# Substitutions in an antibody Fv modelled against a halobacterial Amphi-Trp protein

The starting design was an antibody Fv that lay across the strands and loops of an acidic Amphi-Trp domain-containing protein from Halobacteria. Every structure and effect described here was predicted, and none rests on a binding measurement.

Target sequence: MAQSIDDLQSMIVNELRVLEDDIHVTSDGDTLTFYLPSEDLDKARDELDSDLEVLEEHEYEYLVKVTL

Starting design: VH: QVQLQETGGGLVQPGASMKLSCKASGFSLLYQTIYWVRQRPGQGLEWVAWIYIGNGKTDYNDKVKGRATITRDTSSNTAYLQMSSLTSEDTAVYYCARLRPPASYWGQGTTVTVSS VL: DIVLTQTPLTLPVSPGQRATISCRASQSLQDYVFDEFQWYQQKPGQPPKLLVYWASILASGVPARFSGSGSGTDFTLTIHPVEPEDFATYFCQQYDGLIYTFGGGTKLEIK

Predicted starting complex, target first:
Amino acid sequence: MAQSIDDLQSMIVNELRVLEDDIHVTSDGDTLTFYLPSEDLDKARDELDSDLEVLEEHEYEYLVKVTL
Amino acid sequence: QVQLQETGGGLVQPGASMKLSCKASGFSLLYQTIYWVRQRPGQGLEWVAWIYIGNGKTDYNDKVKGRATITRDTSSNTAYLQMSSLTSEDTAVYYCARLRPPASYWGQGTTVTVSS
Amino acid sequence: DIVLTQTPLTLPVSPGQRATISCRASQSLQDYVFDEFQWYQQKPGQPPKLLVYWASILASGVPARFSGSGSGTDFTLTIHPVEPEDFATYFCQQYDGLIYTFGGGTKLEIK
């Protein structure tokens, strides 16, 4: 389980191969928002075991939010 | 360091074909959508084609449909744009780009000039 | 297809003044949480540079004198104060969940 926003961001970068620059961090620092390929949603839910929320559904990707 | 680099531009004759390359370094194109965007002299930006690298799905601007083909080579981390039956209206700087926020990656552009 | 209409086409301003550039989408966007709407700056001989994403968020390294606002079909880029390096062409862009399209551009010129 991630203990900090930095740990969570590192998990996203390493396990889901999302570039660090592709992740939006909210101003309060507890939420990460990024685009995730549609085929990776189940993997992301398994890997993150956090409150992953789909904000927008697009043709080949989701915009998702992960909160610490 | 994340970079996209276009090659393949130059002077071509009307009616000829071209093949442009977009090579990525510093990140994998897998699971990315790559756009070709062109800019005619003195004009704005116009999307030409896109490819989702993961499954190879593509689409094309109606202005180039039927004479454009966008492809990928995942082993070389490269996307391609082929166009045939070129006219002077295809003279432009051609960019490849990964457009989704919060970061947007563009190559430097490659110039295609179609002249008599 | 959604059309992005920018106004004005040419905006003469003096350094130190406020510049306001508008972009209107022909239809409301499909966005549920964010407006999928961006602003770019382009100087001659260079690729476009992202300034604002999701209508109002500044991209990394963009000076605070730039700001974006708007929602739905009406969006605005504001530059205040205009600096000499800001004379360039500005494009709006939107993502409809499938494709990215661009506005026609606004050239910011020294008055």

Numbering is sequential along each chain. Binder residues are prefixed VH or VL, and unprefixed residues belong to the target.

CDR-H3 reached from L19 and the D21–H24 segment to Y35 and E61, while the other VH loops met E39 and Y60. VL covered H24, the strand residues T33, Y35 and L63, and the stretch from L55 to Y60. Each mutant was built on, and compared with, the best design so far, here called the working design.

## The aromatic contacts around H24, Y35 and E39

The first mutant combined VH R100K, VL Y53H, VL W54S and VL L98W. VH R100 had lain against Y35 and formed a salt bridge with E61, and VL Y53 had hydrogen-bonded to H24. VL W54 had covered H24, T33, Y35 and L63, with a hydrogen bond to Y35, and VL L98 had touched E59 and Y60. The combination was predicted to be severely damaging. The pose shifted, leaving VL H53 and VL S54 without steady partners, VH K100 against E39 and VL W98 against E15 and L16. Removing several central contacts at once probably unseated the Fv.

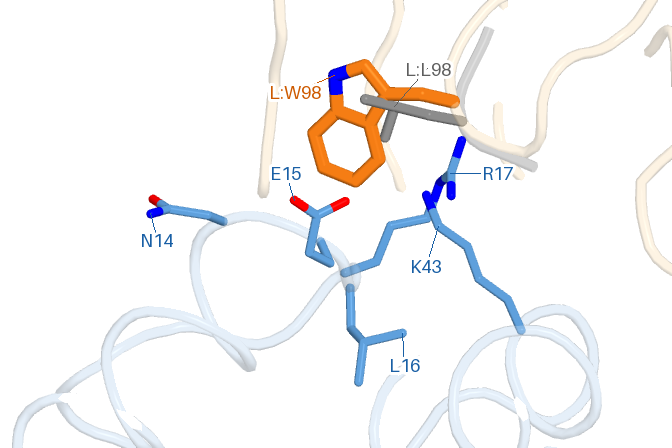
VL L98W near target E15 and L16, with the old binder laid onto the new pose (old side chain gray, new one orange, target residues blue). Each close-up shows one of several predicted models, with close polar atoms joined by dashes; some don't hold up in repeat predictions, and the text doesn't count them.

Next came VH Y31R, VH Y52F, VL Y53S and VL I57L. Both VH tyrosines had touched E39, VH Y52 through a hydrogen bond, and both VL residues had contacted H24. This set was predicted to be damaging. VH R31 formed salt bridges with E39 and D40, and VL L57 stayed on H24, but VH F52 and VL S53 lost steady contact, and VL W54 left T33 and L63. The new charge pairs apparently did not offset these losses.

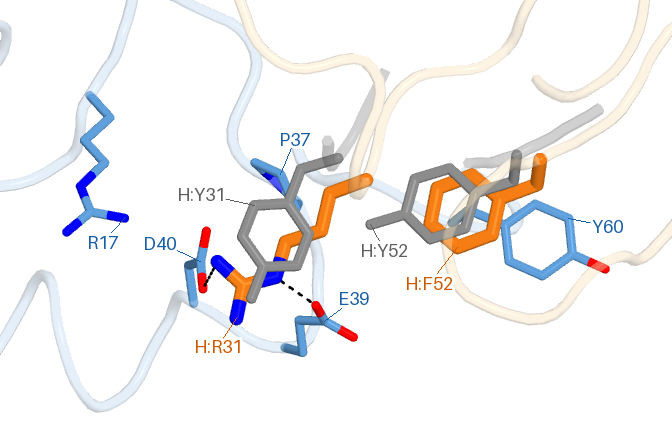
VH Y31R and VH Y52F with target P37, E39, D40 and Y60.

VL W54N and VL Y95K replaced the tryptophan over Y35 and a tyrosine that touched H58 and hydrogen-bonded to E61. The pair was predicted to be highly damaging, and no reliable pose emerged. Asparagine cannot cover the area of an indole ring, which is a plausible cause, although the lysine may have contributed.

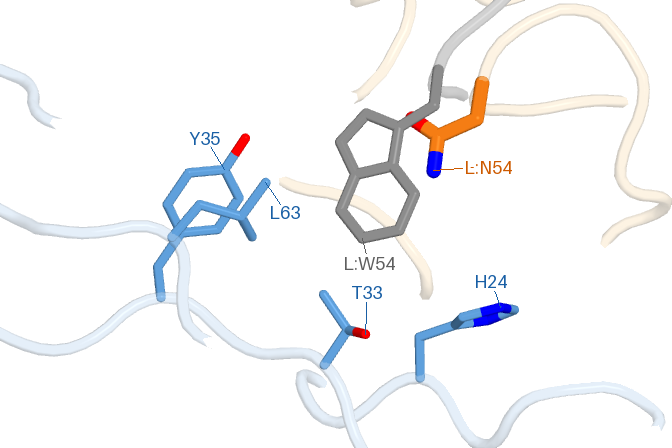
VL W54N with target H24, T33, Y35 and L63.

## The VL loops beside E56 and H58

The same tyrosine beside H58 and E61 was changed by VL Y95D, together with VL L29P at a position without steady target contact. These substitutions were predicted to be tolerated, with no clear gain, and were not retained. VL D95 only grazed H58, and the backbone hydrogen bond from VL G97 to E59 disappeared. Meanwhile VH V2 reached L19, VH R100 packed against E61 and VH Y105 hydrogen-bonded to D22, which may have compensated.

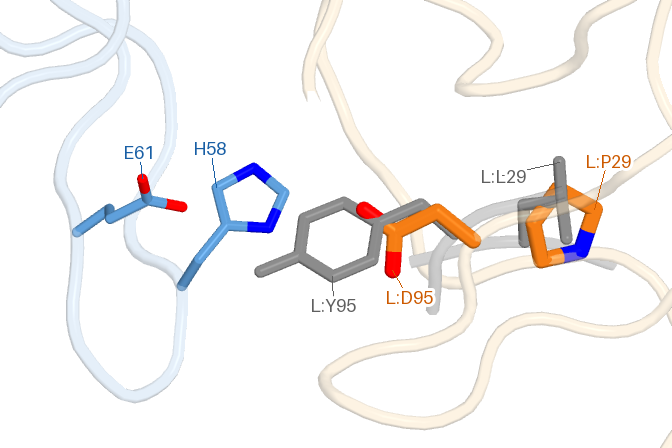
VL Y95D and VL L29P with target H58 and E61.

VL L29P then appeared with VL Q30T, VL D31G and VL I57N. Of the old residues, only VL I57 had a steady contact, with H24. The mutant was predicted to be advantageous and became the working design. VL N57 remained on H24, and the three new CDR-L1 residues still had no steady partner. Elsewhere, VH K57 gained a salt bridge with E59, VH Y31 a hydrogen bond to E39 and VH V2 a contact with L19, while some packing on Y35 and Y60 was lost. Proline and glycine may have reshaped the loop, and removing an aspartate should suit an acidic target, but no single substitution could be credited.

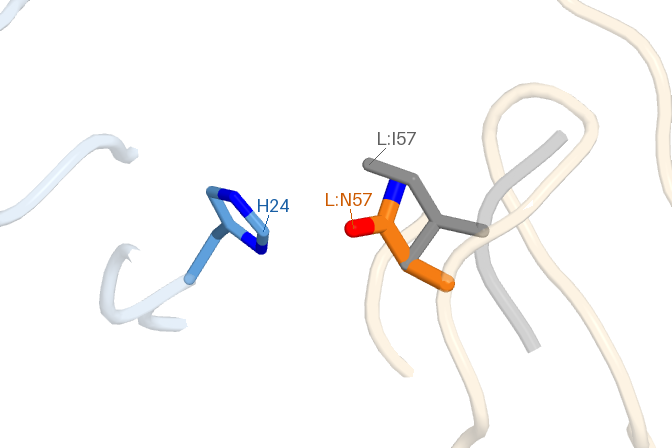
VL I57N beside target H24.

In the following mutant, VH T58S altered a residue with no steady contact, and VL E36Q altered a glutamate that hydrogen-bonded to Y35 but lay close to the like charge of E56. This pair was predicted to be advantageous and was carried forward in the working design. Neither new residue contacted the target steadily. Relief of repulsion from E56 was the likeliest reason, even at the cost of a hydrogen bond, though the substitutions were not tested separately.

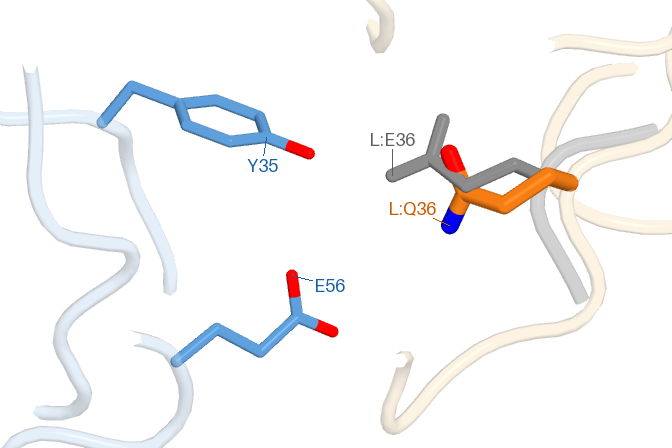
VL E36Q with target Y35 and E56.

VH A103S, VL P29L, VL F34Y and VL F37L were introduced together. VH A103 had rested on D21 and VL F34 on T33 and L63, while the other two had no steady partners. The predicted effect was damaging. VH S103 kept D21 and added a hydrogen bond to D22, and VL Y34 kept L63, lost T33 and made a backbone hydrogen bond with E56. The contacts did not clearly explain the decline.

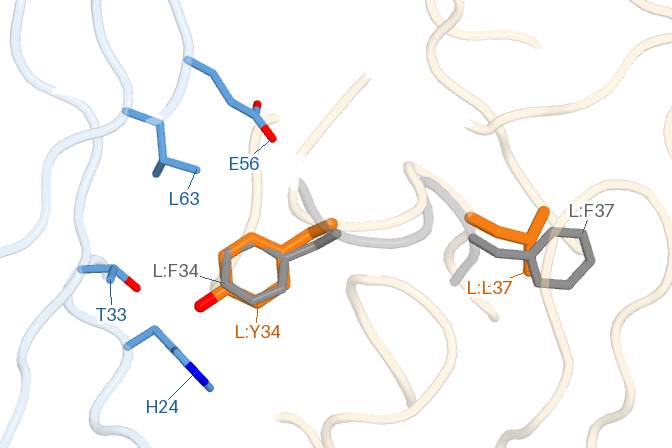
VL F34Y and VL F37L with target H24, T33, E56 and L63.

## CDR-H3 and the neighbouring VL residues

VH P102I and VL W54R replaced the proline lying on D22, I23 and H24 and the tryptophan, which now covered H24 and Y35. Together they were predicted to be severely damaging. VH I102 preserved the proline's contacts, but VL R54 merely brushed H24, T33, Y35 and L63. A flexible, charged side chain was probably a poor replacement for a flat ring on this patch, and losing proline may also have loosened CDR-H3.

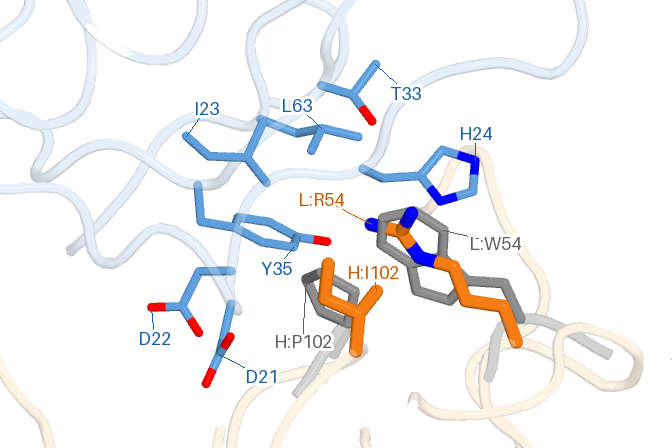
VH P102I and VL W54R with target D22, I23, H24 and Y35.

VH R98 formed a salt bridge with D22, and VL Y32 lay against E56 and H58. Their substitution by VH R98Y and VL Y32F was predicted to be damaging. VL F32 retained both partners, and VH Y98 touched and hydrogen-bonded to D22. New hydrogen bonds formed to D21 and Y60, but VL W54 slipped off Y35. Neutral contacts seemed not to replace the charge pair.

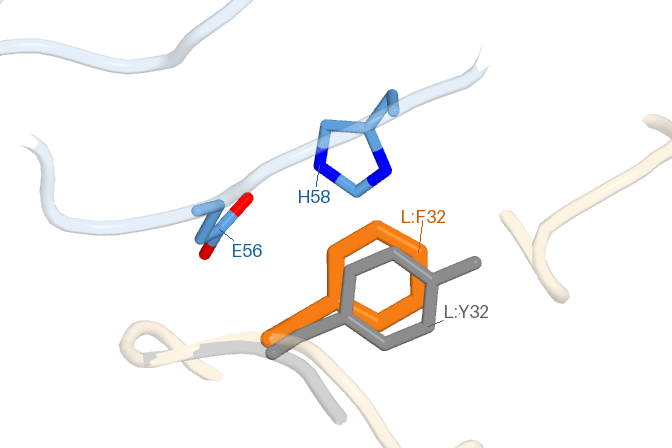
VL Y32F with target E56 and H58.

Another mutant carried VH W50F, VH R100N, VH A103M and VL V33T. The old residues had contacted, respectively, Y60; Y35 and E61; D21; and L55 and E56. It was predicted to be strongly damaging. VH F50 no longer held Y60, and VH N100 stayed on Y35 but offered E61 a hydrogen bond in place of a salt bridge. VH M103 remained on D21, while VL T33 gained a hydrogen bond to E56 and lost L55. Reduced hydrophobic packing and the missing charge were both plausible causes.

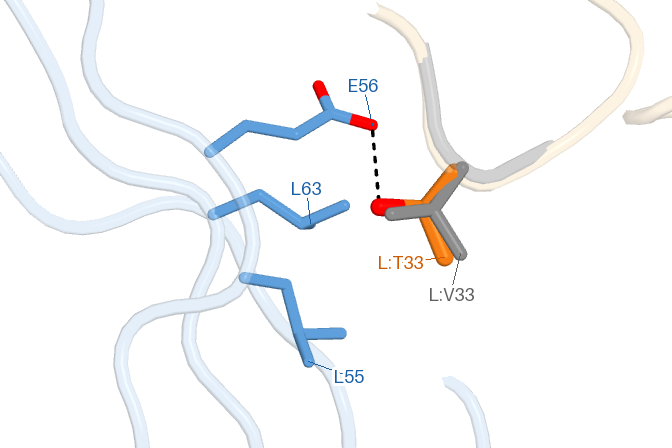
VL V33T with target L55, E56 and L63.

VL G31N and VL W54S changed a glycine that scarcely reached E56 and the tryptophan over H24 and Y35. The result was predicted to be highly damaging, and the complex could not be modelled with confidence. As in earlier mutants, loss of the indole was the leading suspect, although the loop may also have depended on glycine.

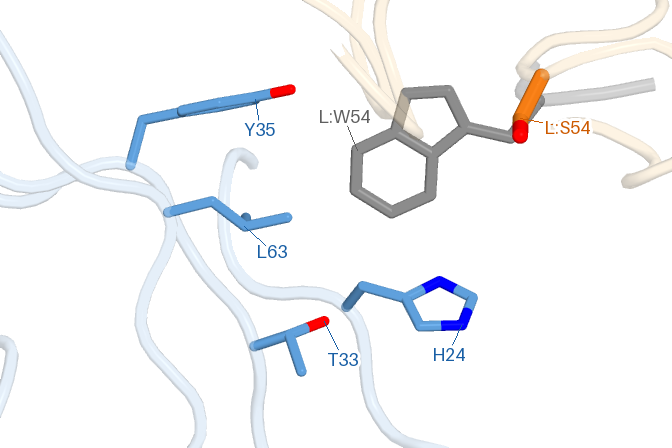
VL W54S with target H24, T33, Y35 and L63.

VH P102R and VH A103Y enlarged the adjacent residues that sat on D22–H24 and D21. This, too, was predicted to be severely damaging. VH R102 hydrogen-bonded to the backbone of D21 and I23 and touched H24, and VH Y103 stayed on D21. However, VL W54 lost Y35 and VH R100 no longer packed against E61, suggesting that the altered loop disturbed its neighbours.

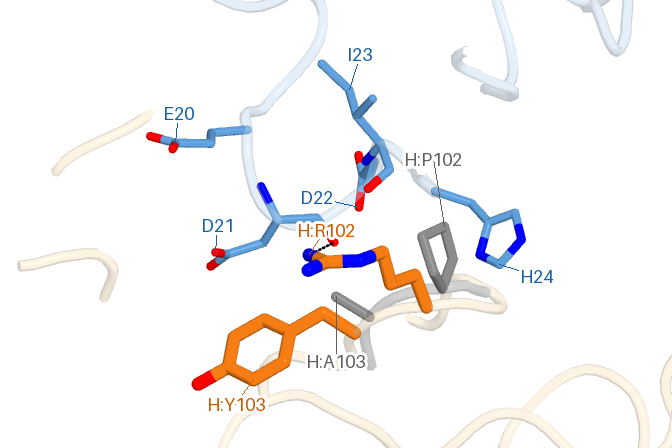
VH P102R and VH A103Y with target D21, D22, I23 and H24.

VH Y31K, VH R98T, VH P102A and VH Y105F affected, in turn, the contacts with P37 and E39, the D22 salt bridge, the packing on D22–H24 and the contact with L19. The set was predicted to be strongly damaging. VH K31 formed salt bridges with E39 and D40, and VH F105 touched L19 and D21. VH T98 had no steady partner, however, VH A102 kept only D22, and VL W54 again left Y35. Weakened contact along D22–H24 probably outweighed the peripheral gains.

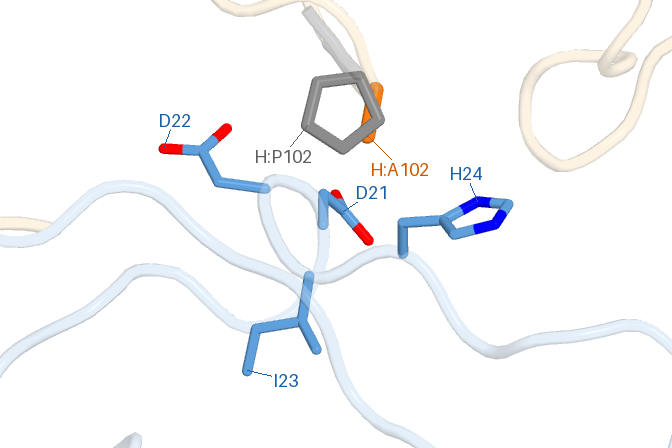
VH P102A with target D21, D22, I23 and H24.

## The surroundings of Y60 and H24

VH Y52H and VL Y53P replaced a tyrosine now resting on Y60 and one that touched and hydrogen-bonded to H24. They were predicted to be tolerated but brought no clear benefit, so the working design was kept. VH H52 stayed on Y60, whereas VL P53 made no steady contact. VL F34 picked up H24, but VH P102 lost I23 and H24, and VL W54 lost Y35. The contacts did not explain why these losses cost so little.

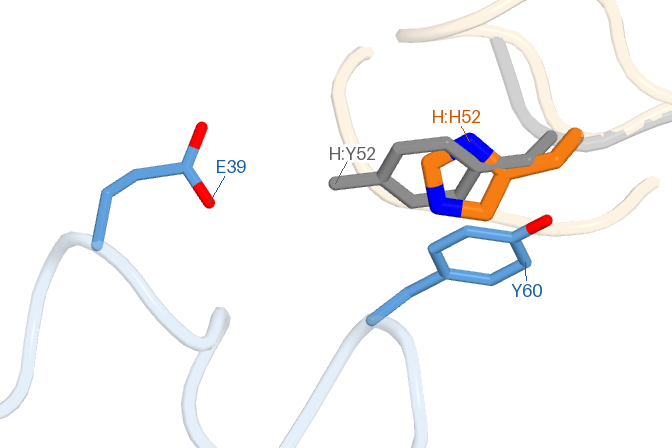
VH Y52H with target E39 and Y60.

VH T33S, VL P29L, VL T30K and VL N57I included two reversions to the starting sequence, and only VL N57 had touched the target steadily, at H24. The mutant was predicted to be damaging. VL I57 still met H24, the other new residues had no steady partners, and VH P102 lost H24. An indirect effect on loop shape was possible, since VL P29L had now featured in two damaging mutants.

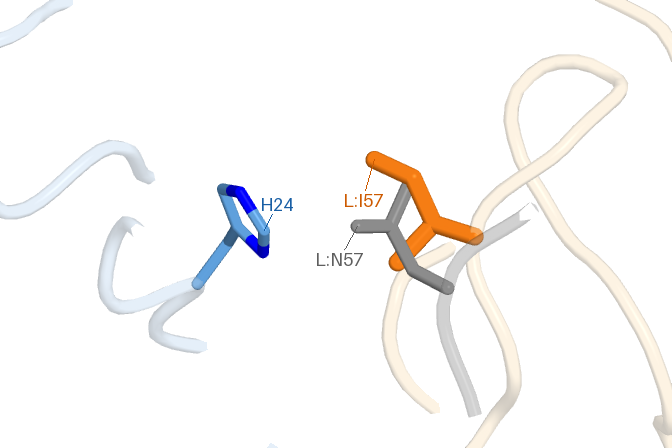
VL N57I beside target H24.

## What the target asks of a binder

The best design carried VH T58S, VL L29P, VL Q30T, VL D31G, VL E36Q and VL I57N. It had a confidently modelled interface and was predicted to be far better than the start.

Final design: VH: QVQLQETGGGLVQPGASMKLSCKASGFSLLYQTIYWVRQRPGQGLEWVAWIYIGNGKSDYNDKVKGRATITRDTSSNTAYLQMSSLTSEDTAVYYCARLRPPASYWGQGTTVTVSS VL: DIVLTQTPLTLPVSPGQRATISCRASQSPTGYVFDQFQWYQQKPGQPPKLLVYWASNLASGVPARFSGSGSGTDFTLTIHPVEPEDFATYFCQQYDGLIYTFGGGTKLEIK

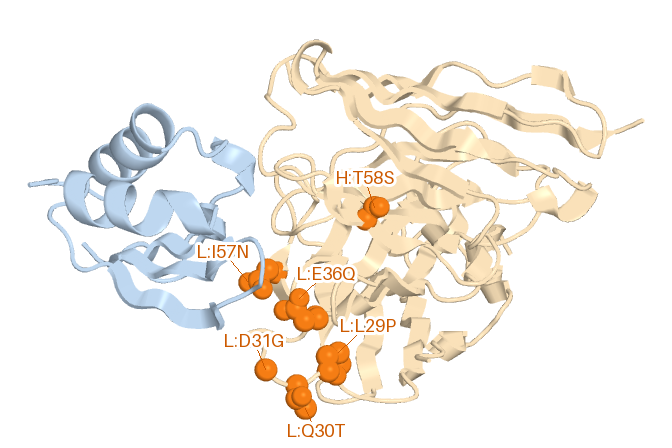
The final complex, with the target pale blue, the binder pale orange and side chains that differ from the start as orange spheres.

The predictions favoured a broad aromatic ring at VL W54 over H24 and Y35, and a compact, rigid proline at VH P102 against D22–H24. Every mutant that replaced either was severely damaging, although neither was changed alone. They also favoured arginines at VH R98 and VH R100, paired with D22 and E61, and a small residue at VH A103 against D21. Around this centre, VH K57 paired with E59, VH W50 covered Y60, and the hydrophobic VL V33 and VL F34 met L55, T33 and L63. VH Y52, VL Y53 and VL Y95 each accepted a substitution in at least one context.

The gains came with fewer acidic residues in CDR-L1, notably a neutral side chain near E56, and with proline and glycine in that loop. On these predictions, a binder should avoid placing carboxylates beside the target's own, and should not trade central packing or the arginine charge pairs for extra hydrogen bonds or peripheral salt bridges to E39 and D40.